Side-chain requirements for an antibody Fv against a Toxoplasma activator of Hsp90 ATPase

A leucine on a loop of the target offers a hydrophobic side chain that both chains of the starting antibody Fv touch. The target is the activator of Hsp90 ATPase 1 family protein from Toxoplasma gondii, and the rest of the site combines aromatic and polar residues in loops and strands with basic residues on helices. The structures and outcomes described here are all computational predictions, and none has been measured.

Target sequence: MATQICVEELFAVPAHVLYEAFLDPHQMMRVGLGAPAEIDPKVGGRFSWFNKSIEGEITALTPNKEIQEKWRFAEWEPMVYSDVKMKFDAEESDTTRLTIEQSGIPLTDKFGNGNCDVRVREGWRQHILDRFEKVLGYPRQK

Starting design: VH: QVQLVQSGAEVKKPGASVKVSCKAFGYTKTFYYFHWVRQAPGQGLEWVGWIYSYFGQTNYAQKFQGRVTMTRDTSISTAYMELSRLRSDDTAVYYCARGDDFMRIMSIWGQGTMVTVSS VL: DIQMTQSPSSVSASVGDRVTIACRASESIDFLLNWYQQRPGKAPQLLIYAFSFPHSGVPSRFSGSGSGTDFTLTINSLQPEDFATYYCQQDNDDQDTFGGGTKLEIK

This is the structural model for those sequences.
């Protein structure tokens, strides 16, 4: 059986700023505090983040509005991918609501650990979105 | 709550090799850098290199290239550093250290292993 | 290799003082600088990562600042347990270079 998560944050930046940060290997590396990142920013393009600990493929791009991906931790069973949908909803010229919906998260990794959904949620909040504010300088709002 | 426990002190002759182990206890993450850092008596910290746990990729300080080999056994949460062709100026405490998940920082340190190289 | 230069090499201060320790990189390391504390006879401990983020459990009197090539560690209201050696370390490239250390002595 698989699980899903939803994470939402309001950032005081235009939608294109957030959208482009997820497709820019330099910003991805800064979020990773120097860990290597690679991305081919097109539909069908492969990506890796946090020195290949996260990898996947872009499955849809709607400029400044949506990114969809096949996404996995390398520790998951081979060929097991979750589905990520990132939505960028501009609410004012200076603010954007980012919603991350991720489904198909396995119950256990290939080592038998049963915390995959917790690690995914913590990863988004602690290692990515928190660092958008603290490292990239994109302020969050309430 | 991860704890790193290193193997015991070693006394070696010049020209020999030494292999130091570092075992992680507690909740062990999958993707982390195991660093080795040494400190000669009365001296500062010197980075020796790291091994990335999941992929086994290594990166060594230039000074040690060709003399150091880092390995790990993920099944027992243990990292190893082997230093060959020892000389007296390799006398130091050798620390292992690791970061939290995905991070190169050294947030958790072992107790250190004294390696003494004397003729 | 990026060279990390710490200054001063040692400093004497009294409890309650404000102490500033400098670290300079030979080329830009962006924000990728870490600070460690090593008490006598102990393994190092992480204080600050990514130049300004305190590690879990680090007292608020410790703060980091800077960018690019010039970074500082500040200890406000020095306490007796702060007697230690402090090291900066960069991880901007594939070499995790340490500075030479700053020994903090209590008057």
């Amino acid at each position: 059986m698989a699980t899903q998560i939803c994470v939402e944050e309001l950032f005081a930046v235009p939608a294109h700023v957030l959208y482009e940060a997820f497709l820019d290997p330099h910003q991805m590396m800064r979020v990773g505090l120097g860990a290597p990142a690679e991305i081919d920013p097109k539909v069908g393009g492969r990506f890796s983040w946090f020195n290949k600990s996260i990898e996947g493929e872009i499955t849809a791009l709607t400029p400044n509005k949506e990114i969809q991906e096949k996404w996995r931790f390398a520790e998951w069973e081979p060929m097991v991918y979750s589905d990520v949908k990132m939505k960028f909803d501009a609410e004012e010229s200076d603010t954007t609501r980012l919603t991350i919906e991720q489904s198909g998260i396995p119950l256990t990794d290939k080592f038998g650990n049963g915390n995959c959904d917790v690690r995914v949620r913590e990863g988004w909040r602690q290692h990515i979105l928190d660092r958008f504010e603290k490292v990239l300088g994109y302020p969050r709002q309430k | 709550q991860v704890q790193l426990v290193q193997s015991g002190a070693e006394v070696k002759k010049p020209g020999a090799s030494v292999k130091v182990s570092c075992k992680a206890f507690g909740y062990t993450k999958t993707f982390y850098y195991f660093h080795w850092v040494r400190q000669a008596p009365g001296q500062g910290l010197e980075w020796v290199g790291w091994i990335y746990s999941y992929f086994g990729q290594t990166n060594y300080a230039q000074k040690f290239q060709g003399r150091v080999t880092m390995t790990r056994d993920t099944s027992i949460s243990t990292a190893y550093m082997e230093l060959s062709r020892l000389r007296s100026d390799d006398t130091a405490v050798y620390y292992c250290a690791r970061g939290d998940d995905f991070m190169r920082i050294m947030s958790i340190w072992g107790q250190g292993t004294m390696v003494t190289v004397s003729s | 290799d990026i060279q990390m230069t710490q200054s001063p090499s040692s400093v004497s201060a009294s409890v309650g003082d404000r102490v500033t320790i400098a670290c300079r990189a030979s080329e830009s390391i962006d924000f990728l600088l870490n600070w460690y504390q090593q008490r006598p006879g102990k393994a190092p401990q992480l204080l600050i990562y990514a130049f300004s983020f305190p590690h879990s459990g680090v007292p608020s009197r410790f703060s980091g600042s800077g960018s690019g090539t010039d970074f500082t560690l500040t200890i406000n209201s020095l306490q007796p347990e702060d007697f230690a050696t402090y090291y900066c370390q960069q991880d901007n490239d594939d070499q995790d270079t340490f500075g030479g250390g700053t020994k903090l002595e209590i008057k």

Binder residues carry the prefix H: for the heavy chain or L: for the light chain, and target residues have no prefix. Numbering is sequential along each chain and follows no antibody scheme. Each mutant is made from, and compared with, the parent sequence, meaning the best design up to that point.

(1) Changing H:threonine 28 to arginine is computed to be strongly unfavorable, and the parent sequence is kept. H:Thr28, in CDR-H1, has no persistent contact with the target, yet the mutant cannot be placed reliably. A long, charged side chain may be hard to accommodate here, but the contacts do not explain the result.

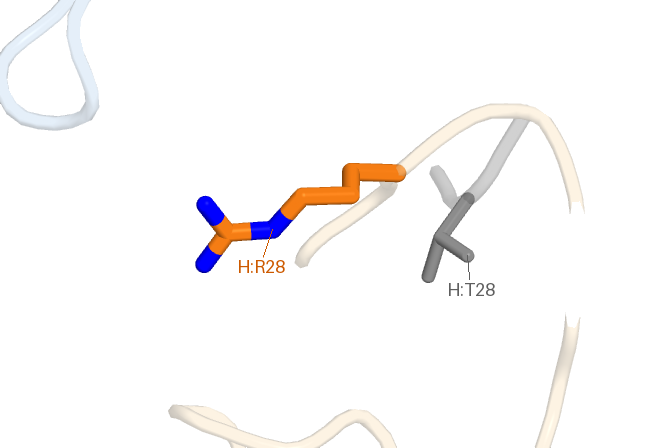
H:threonine 28 to arginine is overlaid on the parent pose, with the old side chain gray and the new one orange; target residues, blue in close-ups, are too distant to be drawn. In every panel, a dashed line is a polar contact in that particular model; the description keeps to bonds found in a majority of the models.

(2) With H:phenylalanine 55 to tyrosine and L:phenylalanine 31 to isoleucine, the modelled interface improves, and both substitutions are carried forward. In CDR-H2, H:Phe55 lies against Lys52 and Ala74. Tyrosine leaves Ala74 but stays against Lys52 and hydrogen-bonds to its backbone, a plausible use of the added hydroxyl. In CDR-L1, the smaller L:Ile31 keeps the contact with Arg30 and loses that with Val135. Elsewhere, H:Tyr52 gains a hydrogen bond to the Asn51 backbone and H:Met103 reaches Arg131. Neither substitution can be credited alone.

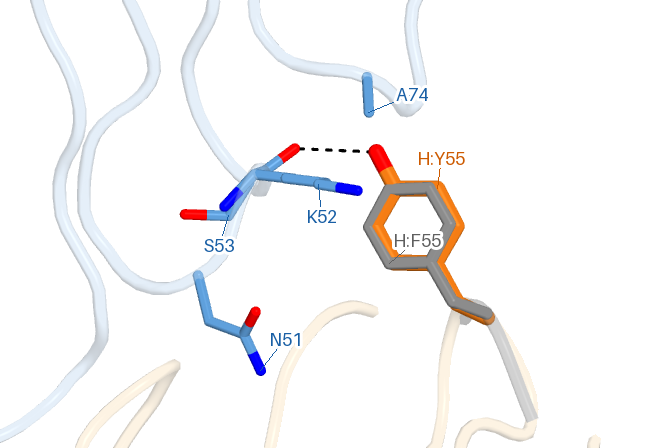
H:phenylalanine 55 to tyrosine is shown with target residues Asn51, Lys52, Ser53 and Ala74.

(3) The combination of H:lysine 29 to serine, H:phenylalanine 31 to leucine and H:aspartate 101 to isoleucine is computed to be favorable and becomes the parent sequence. In CDR-H1, H:Leu31 retains the packing against Ser53 and Glu75 and exchanges Ala74 for Phe73, a suitable partner for an aliphatic side chain. H:Ser29 grazes Glu75 and H:Ile101, in CDR-H3, grazes Phe73, whereas their predecessors have no stable contacts. Hydrogen bonds form from the H:Thr30 backbone to Glu75, H:Tyr52 to Ser53 and H:Gln57 to Asn51. Meanwhile, H:Tyr52 releases the Phe50 and Asn51 backbones, and H:Met103 leaves Arg131. The gain may reflect this rearrangement as a whole.

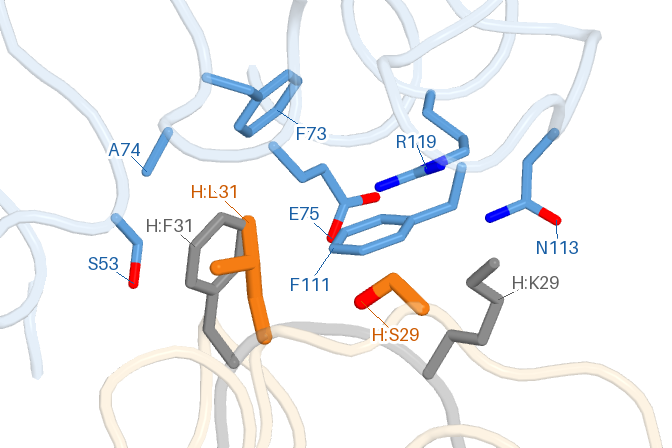
H:phenylalanine 31 to leucine and H:lysine 29 to serine appear with target residues including Ser53, Phe73, Ala74 and Glu75.

(4) H:tyrosine 55 to threonine leaves the modelled interface about as good as before and is not adopted. The short threonine loses both the packing and the hydrogen bond at Lys52, and neighbouring H:Tyr54 loses its Glu75 contact and its hydrogen bonds to Lys110 and the Ala74 backbone. In possible compensation, H:Thr28 engages Phe111 and Asn113, and H:Tyr52 regains the Asn51 backbone.

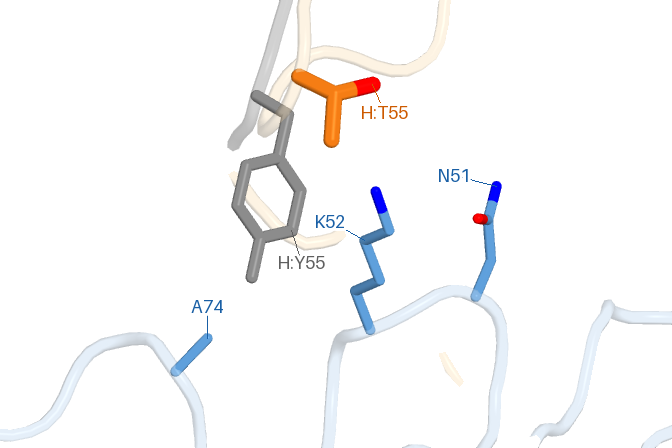
H:tyrosine 55 to threonine is drawn beside target residues Asn51, Lys52 and Ala74.

(5) On changing H:tyrosine 52 to proline, H:tyrosine 54 to leucine and H:isoleucine 101 to phenylalanine, the modelled interface deteriorates sharply, so the parent sequence stands. In the parent, H:Tyr52 rests on Asn51 and hydrogen-bonds to Ser53, H:Tyr54 spans Ala74, Glu75, Lys110 and Phe111, and H:Ile101 just reaches Phe73. The mutant has no dependable binding geometry. Proline removes a hydrogen-bonding ring and may distort CDR-H2, although its effect cannot be separated from the others.

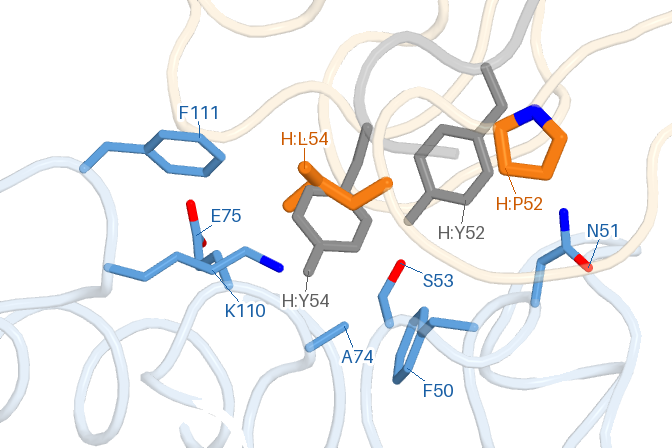
H:tyrosine 54 to leucine and H:tyrosine 52 to proline are shown among target residues including Asn51, Ser53, Ala74 and Lys110.

(6) H:tyrosine 52 to threonine, L:aspartate 30 to histidine and L:tyrosine 49 to methionine are together computed to be highly unfavorable and are discarded. Besides the H:Tyr52 contacts with Asn51 and Ser53, they put at risk the salt bridge from L:Asp30 in CDR-L1 to Arg30, and the packing of framework residue L:Tyr49 against Leu33. No trustworthy complex is predicted, so the loss of either ring or of the negative charge could be responsible.

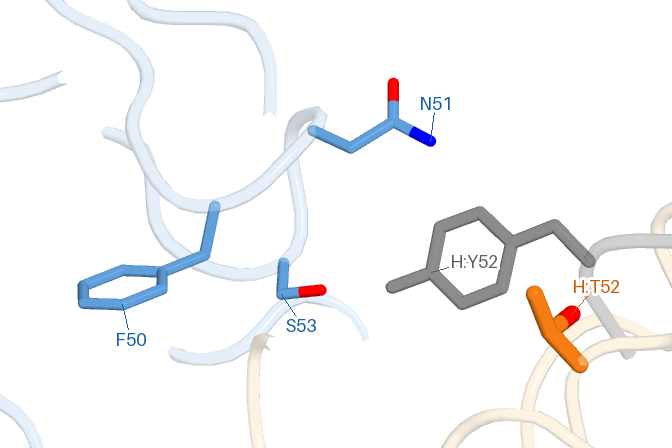
H:tyrosine 52 to threonine appears with target residues Phe50, Asn51 and Ser53.

(7) Changing L:serine 52 to aspartate is computed to be favorable, and the substitution joins the parent sequence. Neither side chain at this CDR-L2 position touches the target consistently, and the only contact change is that L:Leu32 leaves Gly34. The contacts therefore give no explanation. Longer-range attraction to basic target residues such as Lys134 is conceivable but untested.

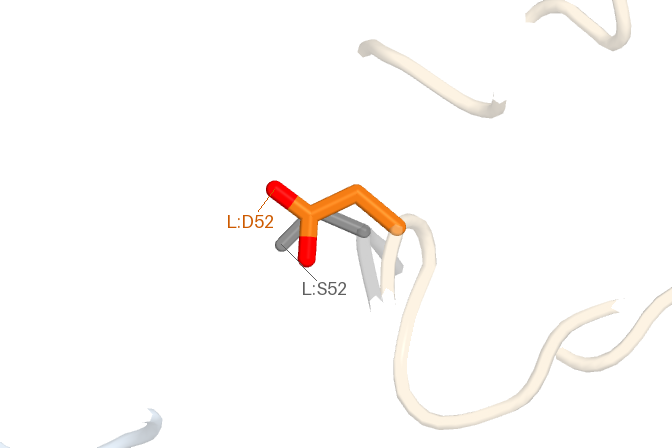
L:serine 52 to aspartate is shown with no target residue near enough to be drawn.

(8) The mutant bearing H:tyrosine 52 to leucine, H:tyrosine 54 to phenylalanine and L:aspartate 30 to serine is computed to be markedly unfavorable and is set aside. It lacks the tyrosine hydroxyls available to Ser53, Ala74 and Lys110, as well as the carboxylate that pairs with Arg30. Its position on the target is too uncertain to assign new contacts. The recurrence of H:Tyr52 and L:Asp30 in such mutants suggests that one or both matter.

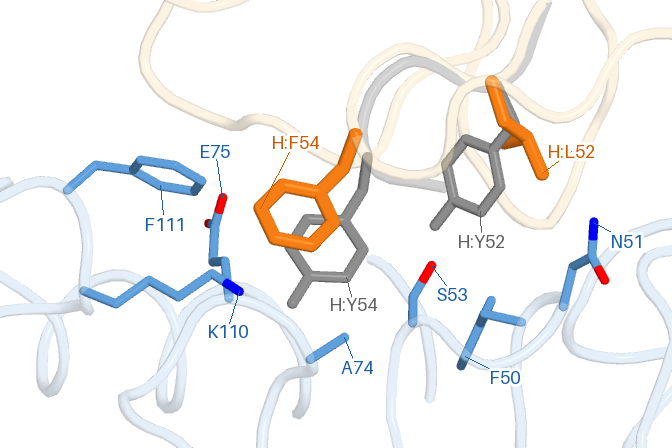
H:tyrosine 54 to phenylalanine and H:tyrosine 52 to leucine are overlaid on the parent pose, with target residues including Asn51, Ser53, Ala74 and Lys110.

(9) With L:aspartate 30 to glycine, L:leucine 32 to isoleucine and L:phenylalanine 53 to asparagine, the modelled interface deteriorates greatly, and the parent sequence is unchanged. The original residues respectively pair with Arg30, touch Leu33, and cover Lys134 and Val135. The prediction settles on no convincing arrangement for the mutant. Glycine cannot form a salt bridge, isoleucine branches closer to the backbone, and asparagine offers little nonpolar surface, so each may contribute.

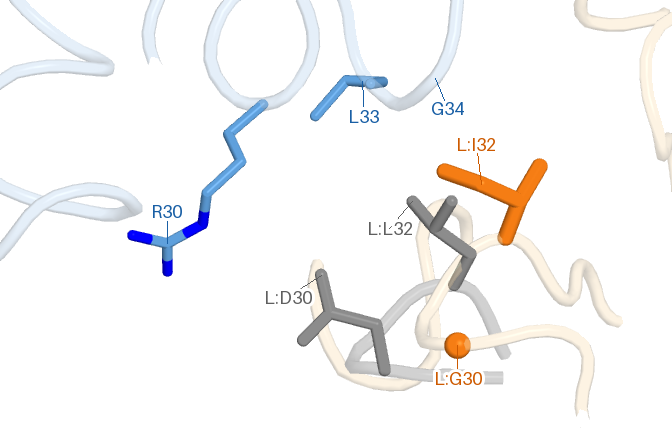
L:leucine 32 to isoleucine and L:aspartate 30 to glycine are drawn with target residues Arg30, Leu33 and Gly34.

(10) Pairing H:leucine 31 to phenylalanine with H:methionine 103 to glutamine is computed to be strongly unfavorable, and neither is retained. H:Phe31 resumes its starting contacts with Ser53, Ala74 and Glu75, giving up Phe73. In CDR-H3, H:Gln103 touches Leu33 as methionine does and also reaches Arg131. Contact is thus largely preserved, and the cost may lie in the lost Phe73 packing or in setting a polar amide against a leucine.

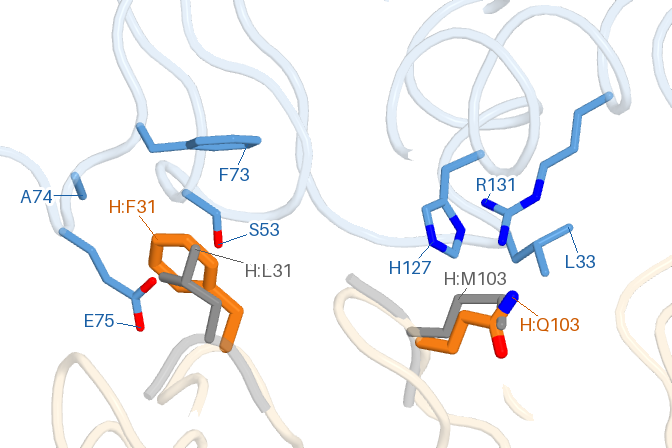
H:leucine 31 to phenylalanine and H:methionine 103 to glutamine appear with target residues including Leu33, Phe73, Glu75 and Arg131.

(11) After the substitution of H:phenylalanine 102 to isoleucine, the modelled interface deteriorates severely, and phenylalanine is kept. This CDR-H3 ring sits among Phe50, Ser53, Ile54, Phe73 and His127, whereas isoleucine reaches only Phe50. The hydrogen bond from H:Thr28 to Asn113 and the packing of H:Tyr52 against Asn51 also disappear. Hydrophobicity alone appears insufficient, since this largely aromatic pocket probably needs the size and flat face of a ring.

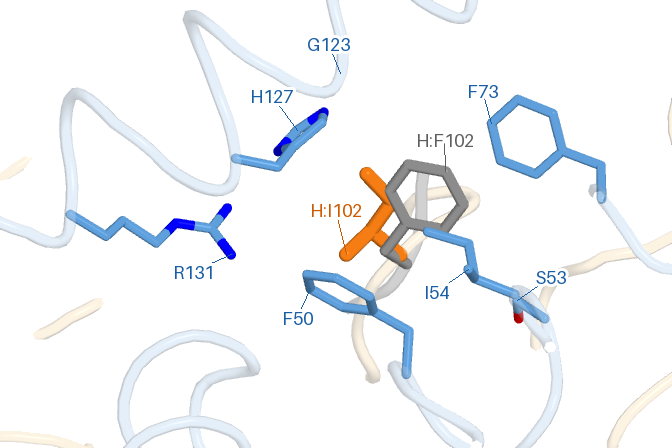
H:phenylalanine 102 to isoleucine is shown with target residues including Phe50, Ile54, Phe73 and His127.

(12) H:serine 29 to aspartate, H:tyrosine 54 to phenylalanine and H:tyrosine 55 to valine are jointly computed to be very unfavorable and are not carried forward. In the current parent, H:Ser29 hydrogen-bonds to Glu75, whereas aspartate brings a negative charge close to that carboxylate. H:Phe54 keeps only its packing against Ala74, H:Val55 loses Lys52, and H:Thr28 loses its bond to Asn113. Because mutant 4 tolerates similar losses in CDR-H2, repulsion from Glu75 is a plausible cause, though it is not isolated.

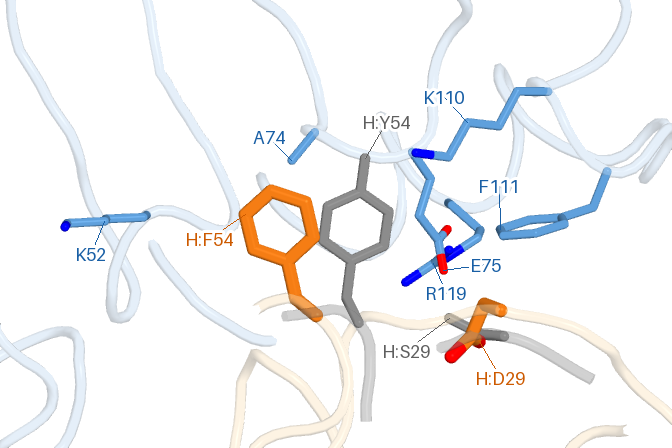
H:tyrosine 54 to phenylalanine and H:serine 29 to aspartate are drawn with target residues including Ala74, Glu75, Lys110 and Phe111.

(13) The modelled effect of H:tyrosine 27 to leucine with L:isoleucine 31 to methionine is a large deterioration, and the parent sequence remains. H:Tyr27, in CDR-H1, lies against Arg119 and hydrogen-bonds to it, while leucine makes no lasting contact. The bond from H:Thr28 to Asn113 is again lost. Both L:Ile31 and L:Met31 touch Val135 here, so the visible losses are in the heavy chain, although methionine may share the blame.

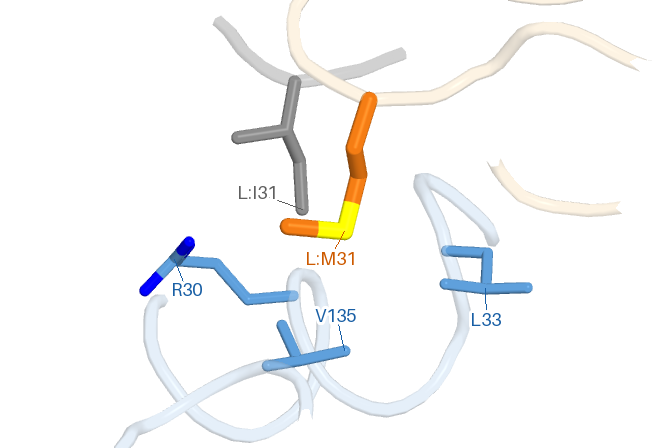
L:isoleucine 31 to methionine appears with target residues Arg30, Leu33 and Val135.

(14) With H:tyrosine 54 to leucine, the modelled interface improves, and the substitution is kept. Leucine forgoes the tyrosine's hydrogen bonds and its reach to Glu75, Lys110 and Phe111, resting instead against Lys52 and Ala74. H:Thr28 now meets Phe111 and bonds to Asn113 through its backbone in place of its side chain, and H:Tyr52 gains the Asn51 backbone. H:Leu31 loses Phe73, and H:Tyr55 loses its bond to the Lys52 backbone. The smaller residue may let the neighbouring loops settle better. By inference, the deterioration in mutant 5 involves its other substitutions.

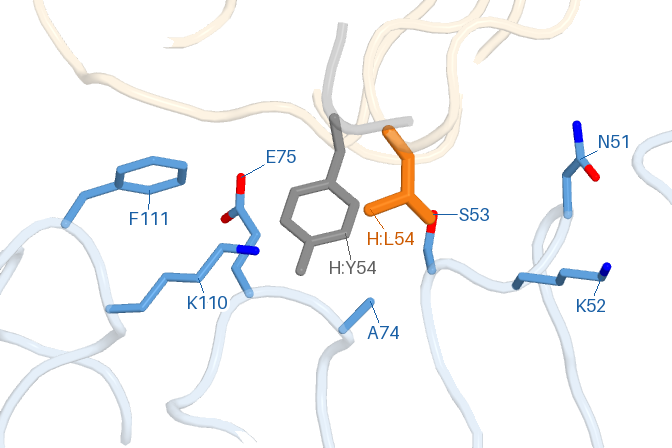
H:tyrosine 54 to leucine is shown with target residues including Lys52, Ala74, Glu75, Lys110 and Phe111.

Mutant 14 is the best design overall, with a confidently predicted interface that is computed to be far more favorable than the starting one. It differs from the start by H:Ser29, H:Leu31, H:Leu54, H:Tyr55, H:Ile101, L:Ile31 and L:Asp52.

Final design: VH: QVQLVQSGAEVKKPGASVKVSCKAFGYTSTLYYFHWVRQAPGQGLEWVGWIYSLYGQTNYAQKFQGRVTMTRDTSISTAYMELSRLRSDDTAVYYCARGDIFMRIMSIWGQGTMVTVSS VL: DIQMTQSPSSVSASVGDRVTIACRASESIDILLNWYQQRPGKAPQLLIYAFDFPHSGVPSRFSGSGSGTDFTLTINSLQPEDFATYYCQQDNDDQDTFGGGTKLEIK

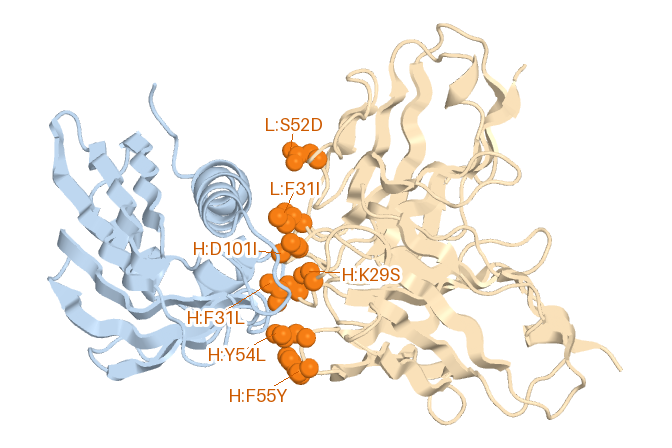
The whole final complex is shown with the target pale blue, the binder pale orange and the side chains that differ from the start as orange spheres.

The predictions favor an aromatic anchor, H:Phe102, among Phe50, Ile54, Phe73 and His127. Around it they favor neutral hydrogen-bonding residues: H:Tyr33, H:Tyr52, H:Tyr55 and H:Gln57 at Asn51, H:Ser29 and H:Thr30 at Glu75, and H:Tyr27 at Arg119. H:Leu54 is preferred to tyrosine despite making fewer contacts, and H:Tyr55 tolerates threonine in the one setting tested. In the light chain, the favored design sets acidic L:Asp30 against Arg30, hydrophobic surface from L:Leu32, L:Tyr49 and L:Ala50 against Leu33, and the L:Phe53 ring over Lys134 and Val135, with L:Asp52 helping without steady contact.

The predictions argue most directly against replacing H:Phe102 with a smaller aliphatic residue or H:Thr28 with arginine. On the weaker evidence of combined substitutions, they also disfavor an acid beside Glu75, the pairing of H:Phe31 with H:Gln103, and the loss of H:Tyr27, H:Tyr52 or L:Asp30.